Client: The target is a bacterial HEPN domain-containing protein, and the site is a helical surface mixing hydrophobic and charged side chains.

Its sequence is: MTNISLAQSYLTKAKKRLKILDVLMSEAAYSDVIREAQEIVEPALKGMLRHVGIEPPHWHDVGGLLLEHRDRFPEPVLAHLEEMAAISTWLRKERELSFSGDLDFIPTAEYTLEDARKAIEGAILSVRLAEAVIPWPER

The starting 72-residue minibinder is: SKLDEKIKELEKEGYTPVMARPFENKKGNFLLLIIFKKPNEEPKAIAYLVKKDLKVEVKIIPYKSLYDILNQ

The two are predicted to dock like this:
Amino acid sequence: MTNISLAQSYLTKAKKRLKILDVLMSEAAYSDVIREAQEIVEPALKGMLRHVGIEPPHWHDVGGLLLEHRDRFPEPVLAHLEEMAAISTWLRKERELSFSGDLDFIPTAEYTLEDARKAIEGAILSVRLAEAVIPWPER
Amino acid sequence: SKLDEKIKELEKEGYTPVMARPFENKKGNFLLLIIFKKPNEEPKAIAYLVKKDLKVEVKIIPYKSLYDILNQ
């Protein structure tokens, strides 16, 4: 499996999951929007790392690693990396809080429309950044 | 951000956000629509799109135009 083929697999996964967000928003399931957005952002960013020759680590938030290797990305992508890294960190923390393993999980009512909006914005941005880095042959 | 600036612009005019939804247009590009309402006024929307060249396009859209966008 080549680096480009692996990167394309990550991007495919992220793009397929992006379609789920519309259903979750129509159900006002904002906590699920946050969780699904993290599941979009993580593979999108890992695909970018794979494409530039960095084996993605197993952890969920790789935004800092992208910043560490910013010299491997073109200027249009660089303009968004700090924002994307901040979004990735935020989504990872929300996932961690949801799965802390105690009885004090974050109730759905603690997430607002604004939280879900920011998660969707981040998910869309992550896919567009990955698409700009990863060659996507026509099928 | 450009999106936050447009949100503040509408909020200054008395609009509040009531819905946000991802939308895939006919060309397969995802965008974010945020619907705003104001008492006794037609709703408005903000459309957020990251273009192919990674430029961010943010537009305030009247309600009448929203129907056309959703049908593209």

Consultant: All the structures and effects I describe are computed predictions, judged at the interface, rather than measurements. Each round is compared with the reference, the best design so far, and its substitutions carry forward only if it improves on that design.

Client: What do the binder substitutions E24R and F30I do?

Consultant: They are predicted to diminish binding sharply. In the reference, F30 on strand 2 rests against target L18, K19 and I124, while E24 on strand 1 grazes K19. The variant has no reliable docked position. Isoleucine may cover that patch poorly, and arginine may repel K19.

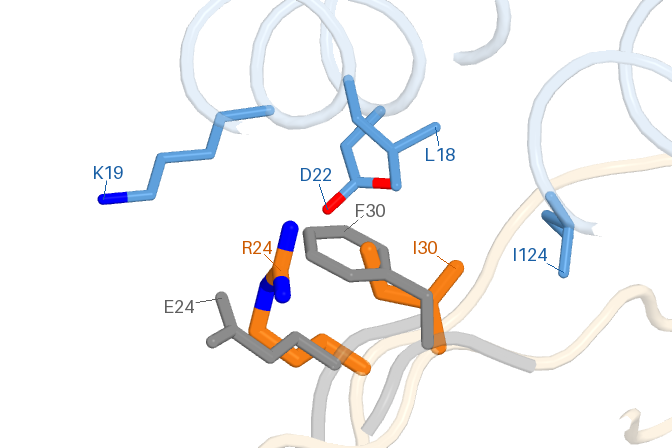
F30I and E24R near target L18, K19, D22 and I124, with old side chains gray, new ones orange and target residues blue. These views use one predicted model apiece and draw its polar contacts as dashes; the text counts only contacts that most of the models share.

Client: And L3Q alone?

Consultant: Computed binding goes far down. Binder L3, in helix 1, lies against target R117 and E121, and with glutamine no clear binding mode emerges. Those charged residues have hydrocarbon stems, which probably suit leucine better than a polar amide.

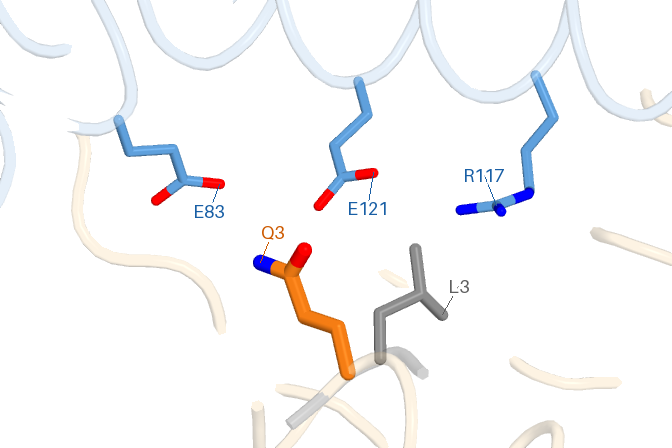
L3Q beside target E83, R117 and E121.

Client: How about N29Q, F30I, K51L and L54G?

Consultant: That set is expected to reduce affinity greatly. Binder L54, on strand 4, nestles among target P76, V77, H80, R128, L129 and A132. Binder N29 brushes R128, and K51 makes a backbone hydrogen bond to it. Docking becomes uncertain, plausibly because glycine vacates the pocket while the F30 ring also disappears.

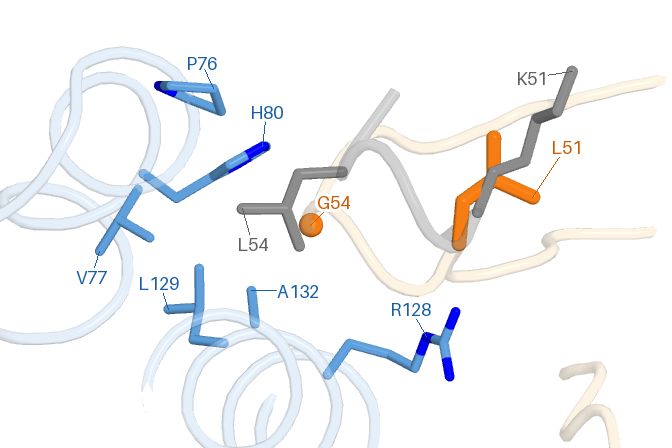
L54G and K51L with target P76, V77, H80, R128, L129 and A132.

Client: What about I34D with L54H?

Consultant: Predicted binding drops steeply, with no dependable placement. I34 on binder strand 2 leans on target R117. Aspartate could pair with that charge but sacrifices nonpolar contact, and histidine may be too polar for the largely hydrophobic pocket L54 occupies.

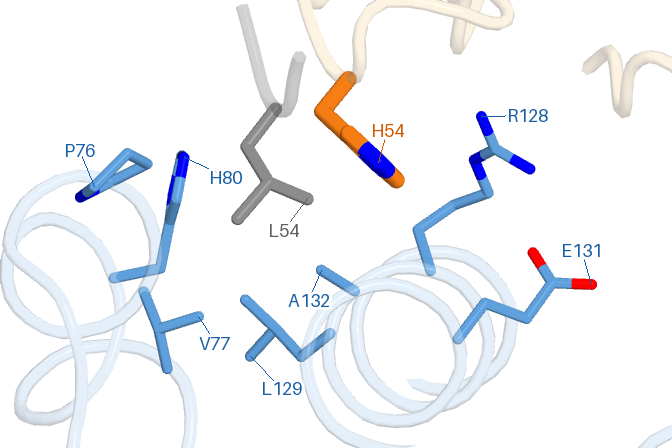
L54H among target residues including V77, H80 and L129.

Client: This round has L3W, R21K, P22W and L32W.

Consultant: It is predicted to diminish binding severely. On binder strand 1, R21 forms a salt bridge with target D22, and P22 fits against L21, D22 and I120. L32 on strand 2 covers target R117, I120 and E121. The variant finds no convincing fit, perhaps because the tryptophans overcrowd this face.

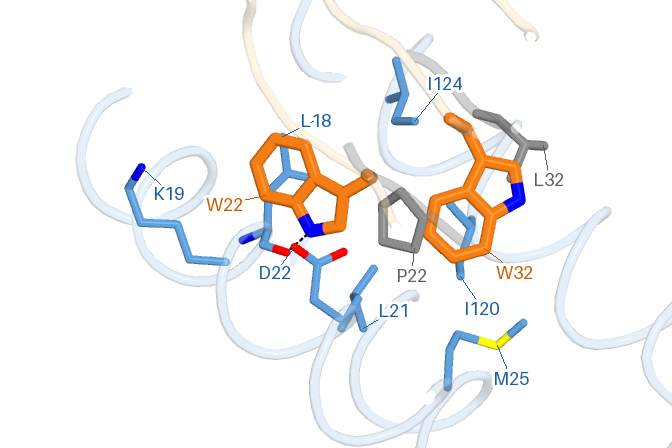
P22W and L32W facing target residues including L21, D22 and I120.

Client: And D4H with L54G?

Consultant: Expected affinity falls a long way, and the complex is poorly defined. D4 in binder helix 1 forms a salt bridge with target R117, which a mostly neutral histidine is unlikely to keep. The L54 side chain goes too, so either loss could be responsible.

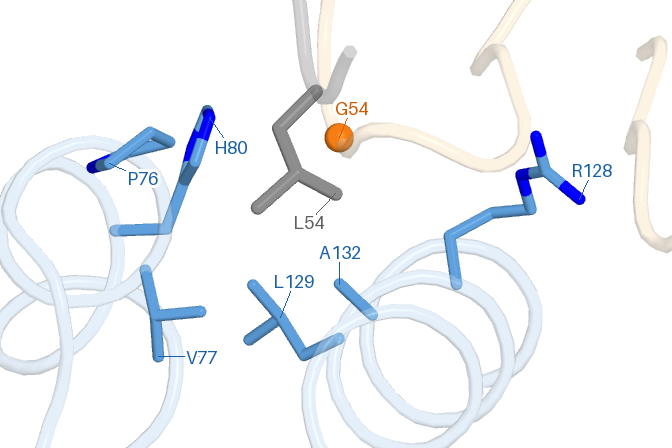
L54G beside target residues including P76, H80 and A132.

Client: What happens with V18S, R21G, P22I and L54M?

Consultant: Computed binding goes down heavily, leaving no trustworthy arrangement. Binder V18 only skims target L113, but glycine removes the charge that meets target D22, and isoleucine replaces the compact proline ring. Methionine remains hydrophobic, though its own effect cannot be separated here.

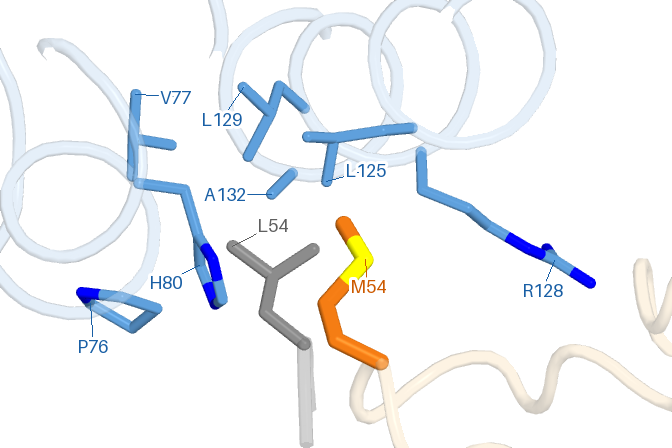
L54M with target residues including H80, L125 and L129.

Client: How does L32I with L54G fare?

Consultant: The pair is expected to reduce affinity strongly, and docking is unresolved. Isoleucine branches nearer the backbone and may fit less well against target I120. Every round containing L54G has fared badly, suggesting that the pocket needs filling, although other substitutions always accompany it.

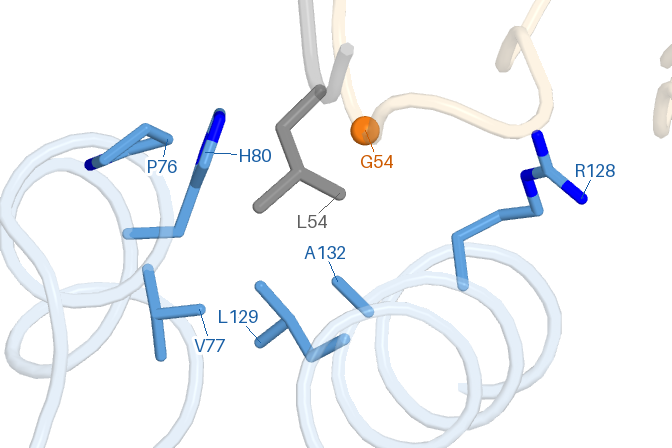
L54G near target residues including V77, R128 and L129.

Client: What does L66I do?

Consultant: It is predicted to boost binding, and joins the reference. Neither leucine nor isoleucine at this position in binder helix 2 touches the target consistently, so the contacts do not explain the gain.

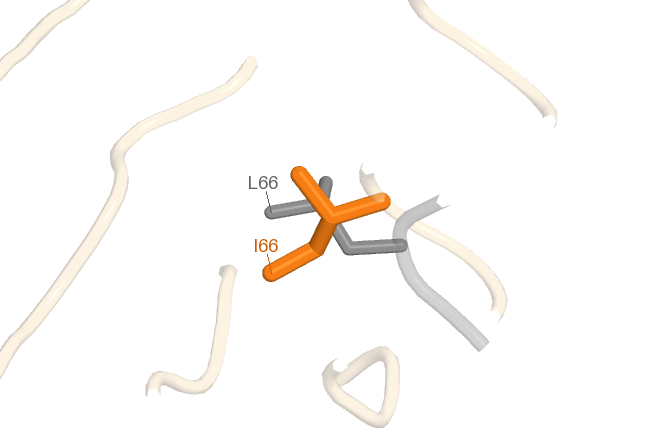
L66I, with no target residue close enough to draw.

Client: And D53N with I61M?

Consultant: Computed binding goes up, and both carry forward. Binder loop residue 53 grazes target P76 before and after, while residue 61 on strand 4 has no lasting contact either way. A negative charge disappears beside L54, but no contact change accounts for the result.

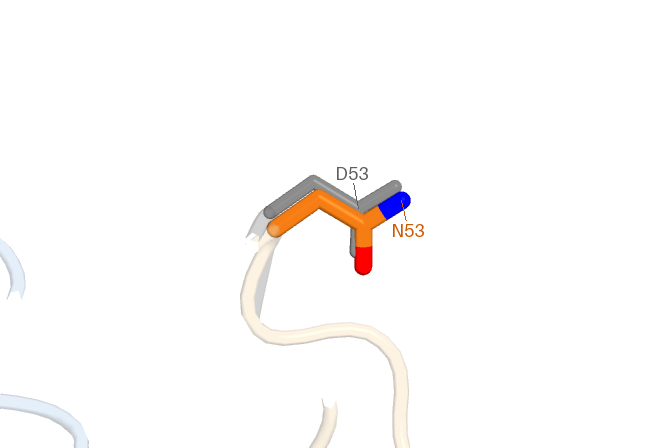
D53N, with no target residue within drawing range.

Client: How about S1N, A20V, M61Y and I66L?

Consultant: They are predicted to diminish binding greatly, with no settled pose. A20 on binder strand 1 sits against target L113 and R117, where valine may be too bulky. Binder S1 only brushes target E83 and E121. The round also undoes L66I and replaces the new M61, so the cause is ambiguous.

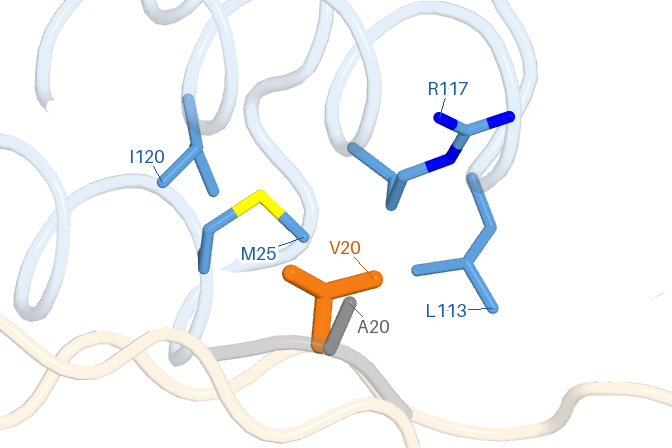
A20V beside target M25, L113, R117 and I120.

Client: What of I7R, A20N, Y48K and K52E?

Consultant: Expected affinity is much reduced, and the binder's placement is unclear. Binder I7 and A20 both contact target R117, Y48 on strand 3 lies against E121, and K52 skims R128. Arginine may repel R117, asparagine may crowd the alanine's space, and lysine gives up the tyrosine's broad ring.

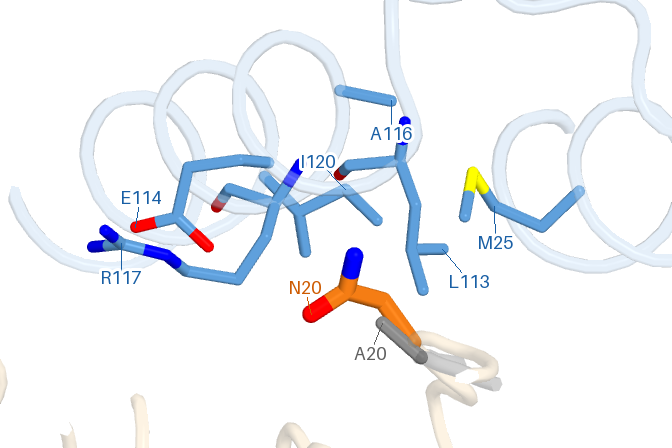
A20N near target residues including L113, R117 and I120.

Client: This round combines L3N, D4K, L32W and V56T.

Consultant: Computed binding plunges, without a credible complex. Binder D4 sits near the like charge of target E121, but lysine would trade that strain for repulsion from R117 and lose the salt bridge. The leucines covering R117 and E121 also change, whereas binder V56 has only a glancing contact with target H80 to lose.

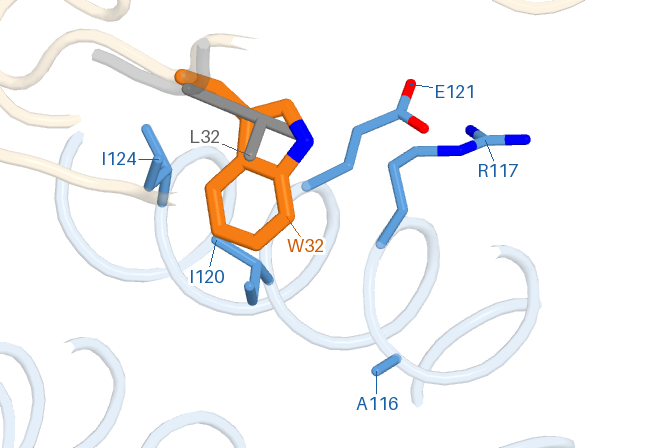
L32W with target A116, R117, I120, E121 and I124.

Client: And L3G, E24Q, L54F and V56A?

Consultant: These are expected to reduce affinity drastically, and no reliable orientation emerges. Glycine removes the side chain lying on target R117 and E121. Phenylalanine may be too large for the pocket by target H80, and alanine offers less reach toward it.

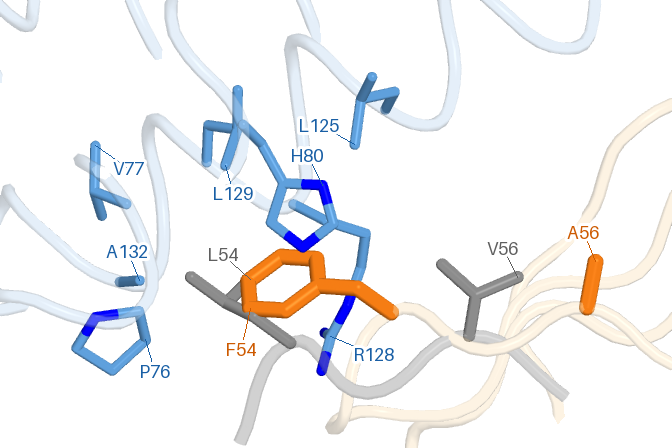
L54F and V56A near target residues including H80, L125 and R128.

Client: What about F23A, L49I, K51G and V56I?

Consultant: Together they are expected to enhance affinity, and all enter the reference. On binder strand 4, I56 packs against target H80, which valine only grazes. Binder positions 23 and 49 still lack steady contacts, and 51 still skims target R128. Elsewhere, binder M19 and R21 gain packing against target M25 and D22 respectively, while binder I7 loses its contact with R117 and N29 its hydrogen bond to R128. The longer isoleucine plausibly helps, but its share is not isolated.

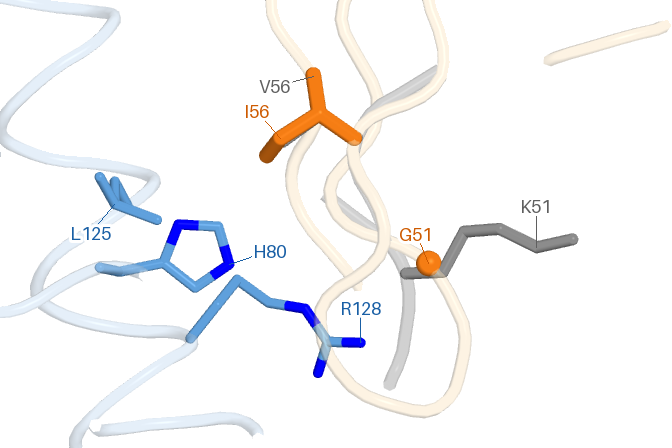
V56I and K51G with target H80, L125 and R128.

Client: How does L3H do by itself?

Consultant: It is predicted to diminish binding sharply, leaving the docking in doubt. Like glutamine, histidine is more polar than leucine, which supports the inference that target R117 and E121 favor an aliphatic partner here.

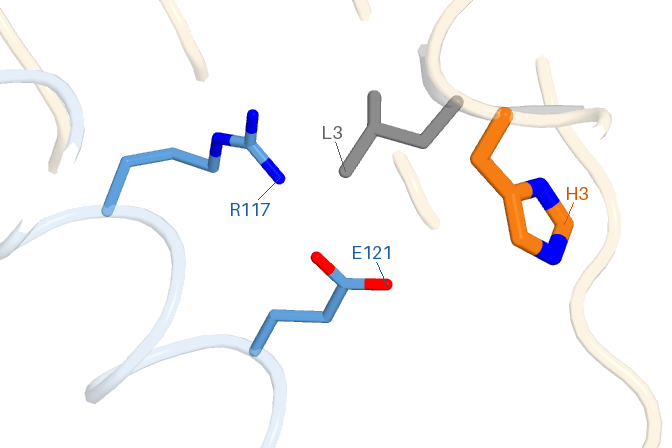
L3H beside target R117 and E121.

Client: And P22M with L31Y?

Consultant: Computed binding goes far down. Binder M22 keeps target L21 and I120, reaches L18 and I124, and swaps packing on D22 for a backbone hydrogen bond. On strand 2, Y31 loses the leucine's faint touch on I124. Binder P17 gains target L113, G28 gains a backbone hydrogen bond to R128, and F30 shifts from K19 to I124. However, binder M19 and A20 lose target M25 and R117 respectively. Methionine may unseat strand 1, outweighing the new contacts, though tyrosine could contribute.

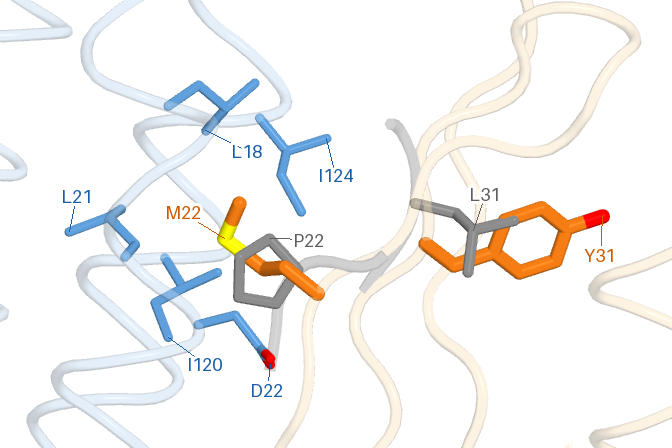
P22M and L31Y near target L18, L21, D22, I120 and I124.

Client: Which design is best overall?

Consultant: The one carrying F23A, L49I, K51G, D53N, V56I, I61M and L66I, which is predicted to bind far better than the start.

Its sequence is: SKLDEKIKELEKEGYTPVMARPAENKKGNFLLLIIFKKPNEEPKAIAYIVGKNLKIEVKIMPYKSIYDILNQ

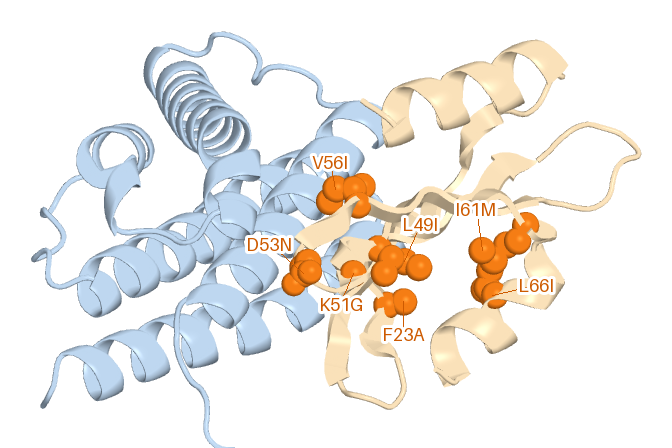
The final complex, with the target pale blue, the binder pale orange and side chains differing from the start as orange spheres.

Client: So what does this target want from a binder?

Consultant: The predictions favor nonpolar packing around target R117 and E121, from binder L3, L32, I34 and the Y48 ring, with the clearest evidence for leucine at position 3. They favor keeping acidic D4 opposite target R117 and basic R21 opposite target D22, along with compact A20 and P22, and aromatic F30 against target L18 and K19. Around target H80, they favor medium aliphatic side chains, as in binder L54 and I56.

They disfavor polar residues at binder position 3. Less certainly, since those substitutions come in groups, they also disfavor broken salt bridges, extra bulk at positions 20, 22 or 32, and replacing L54.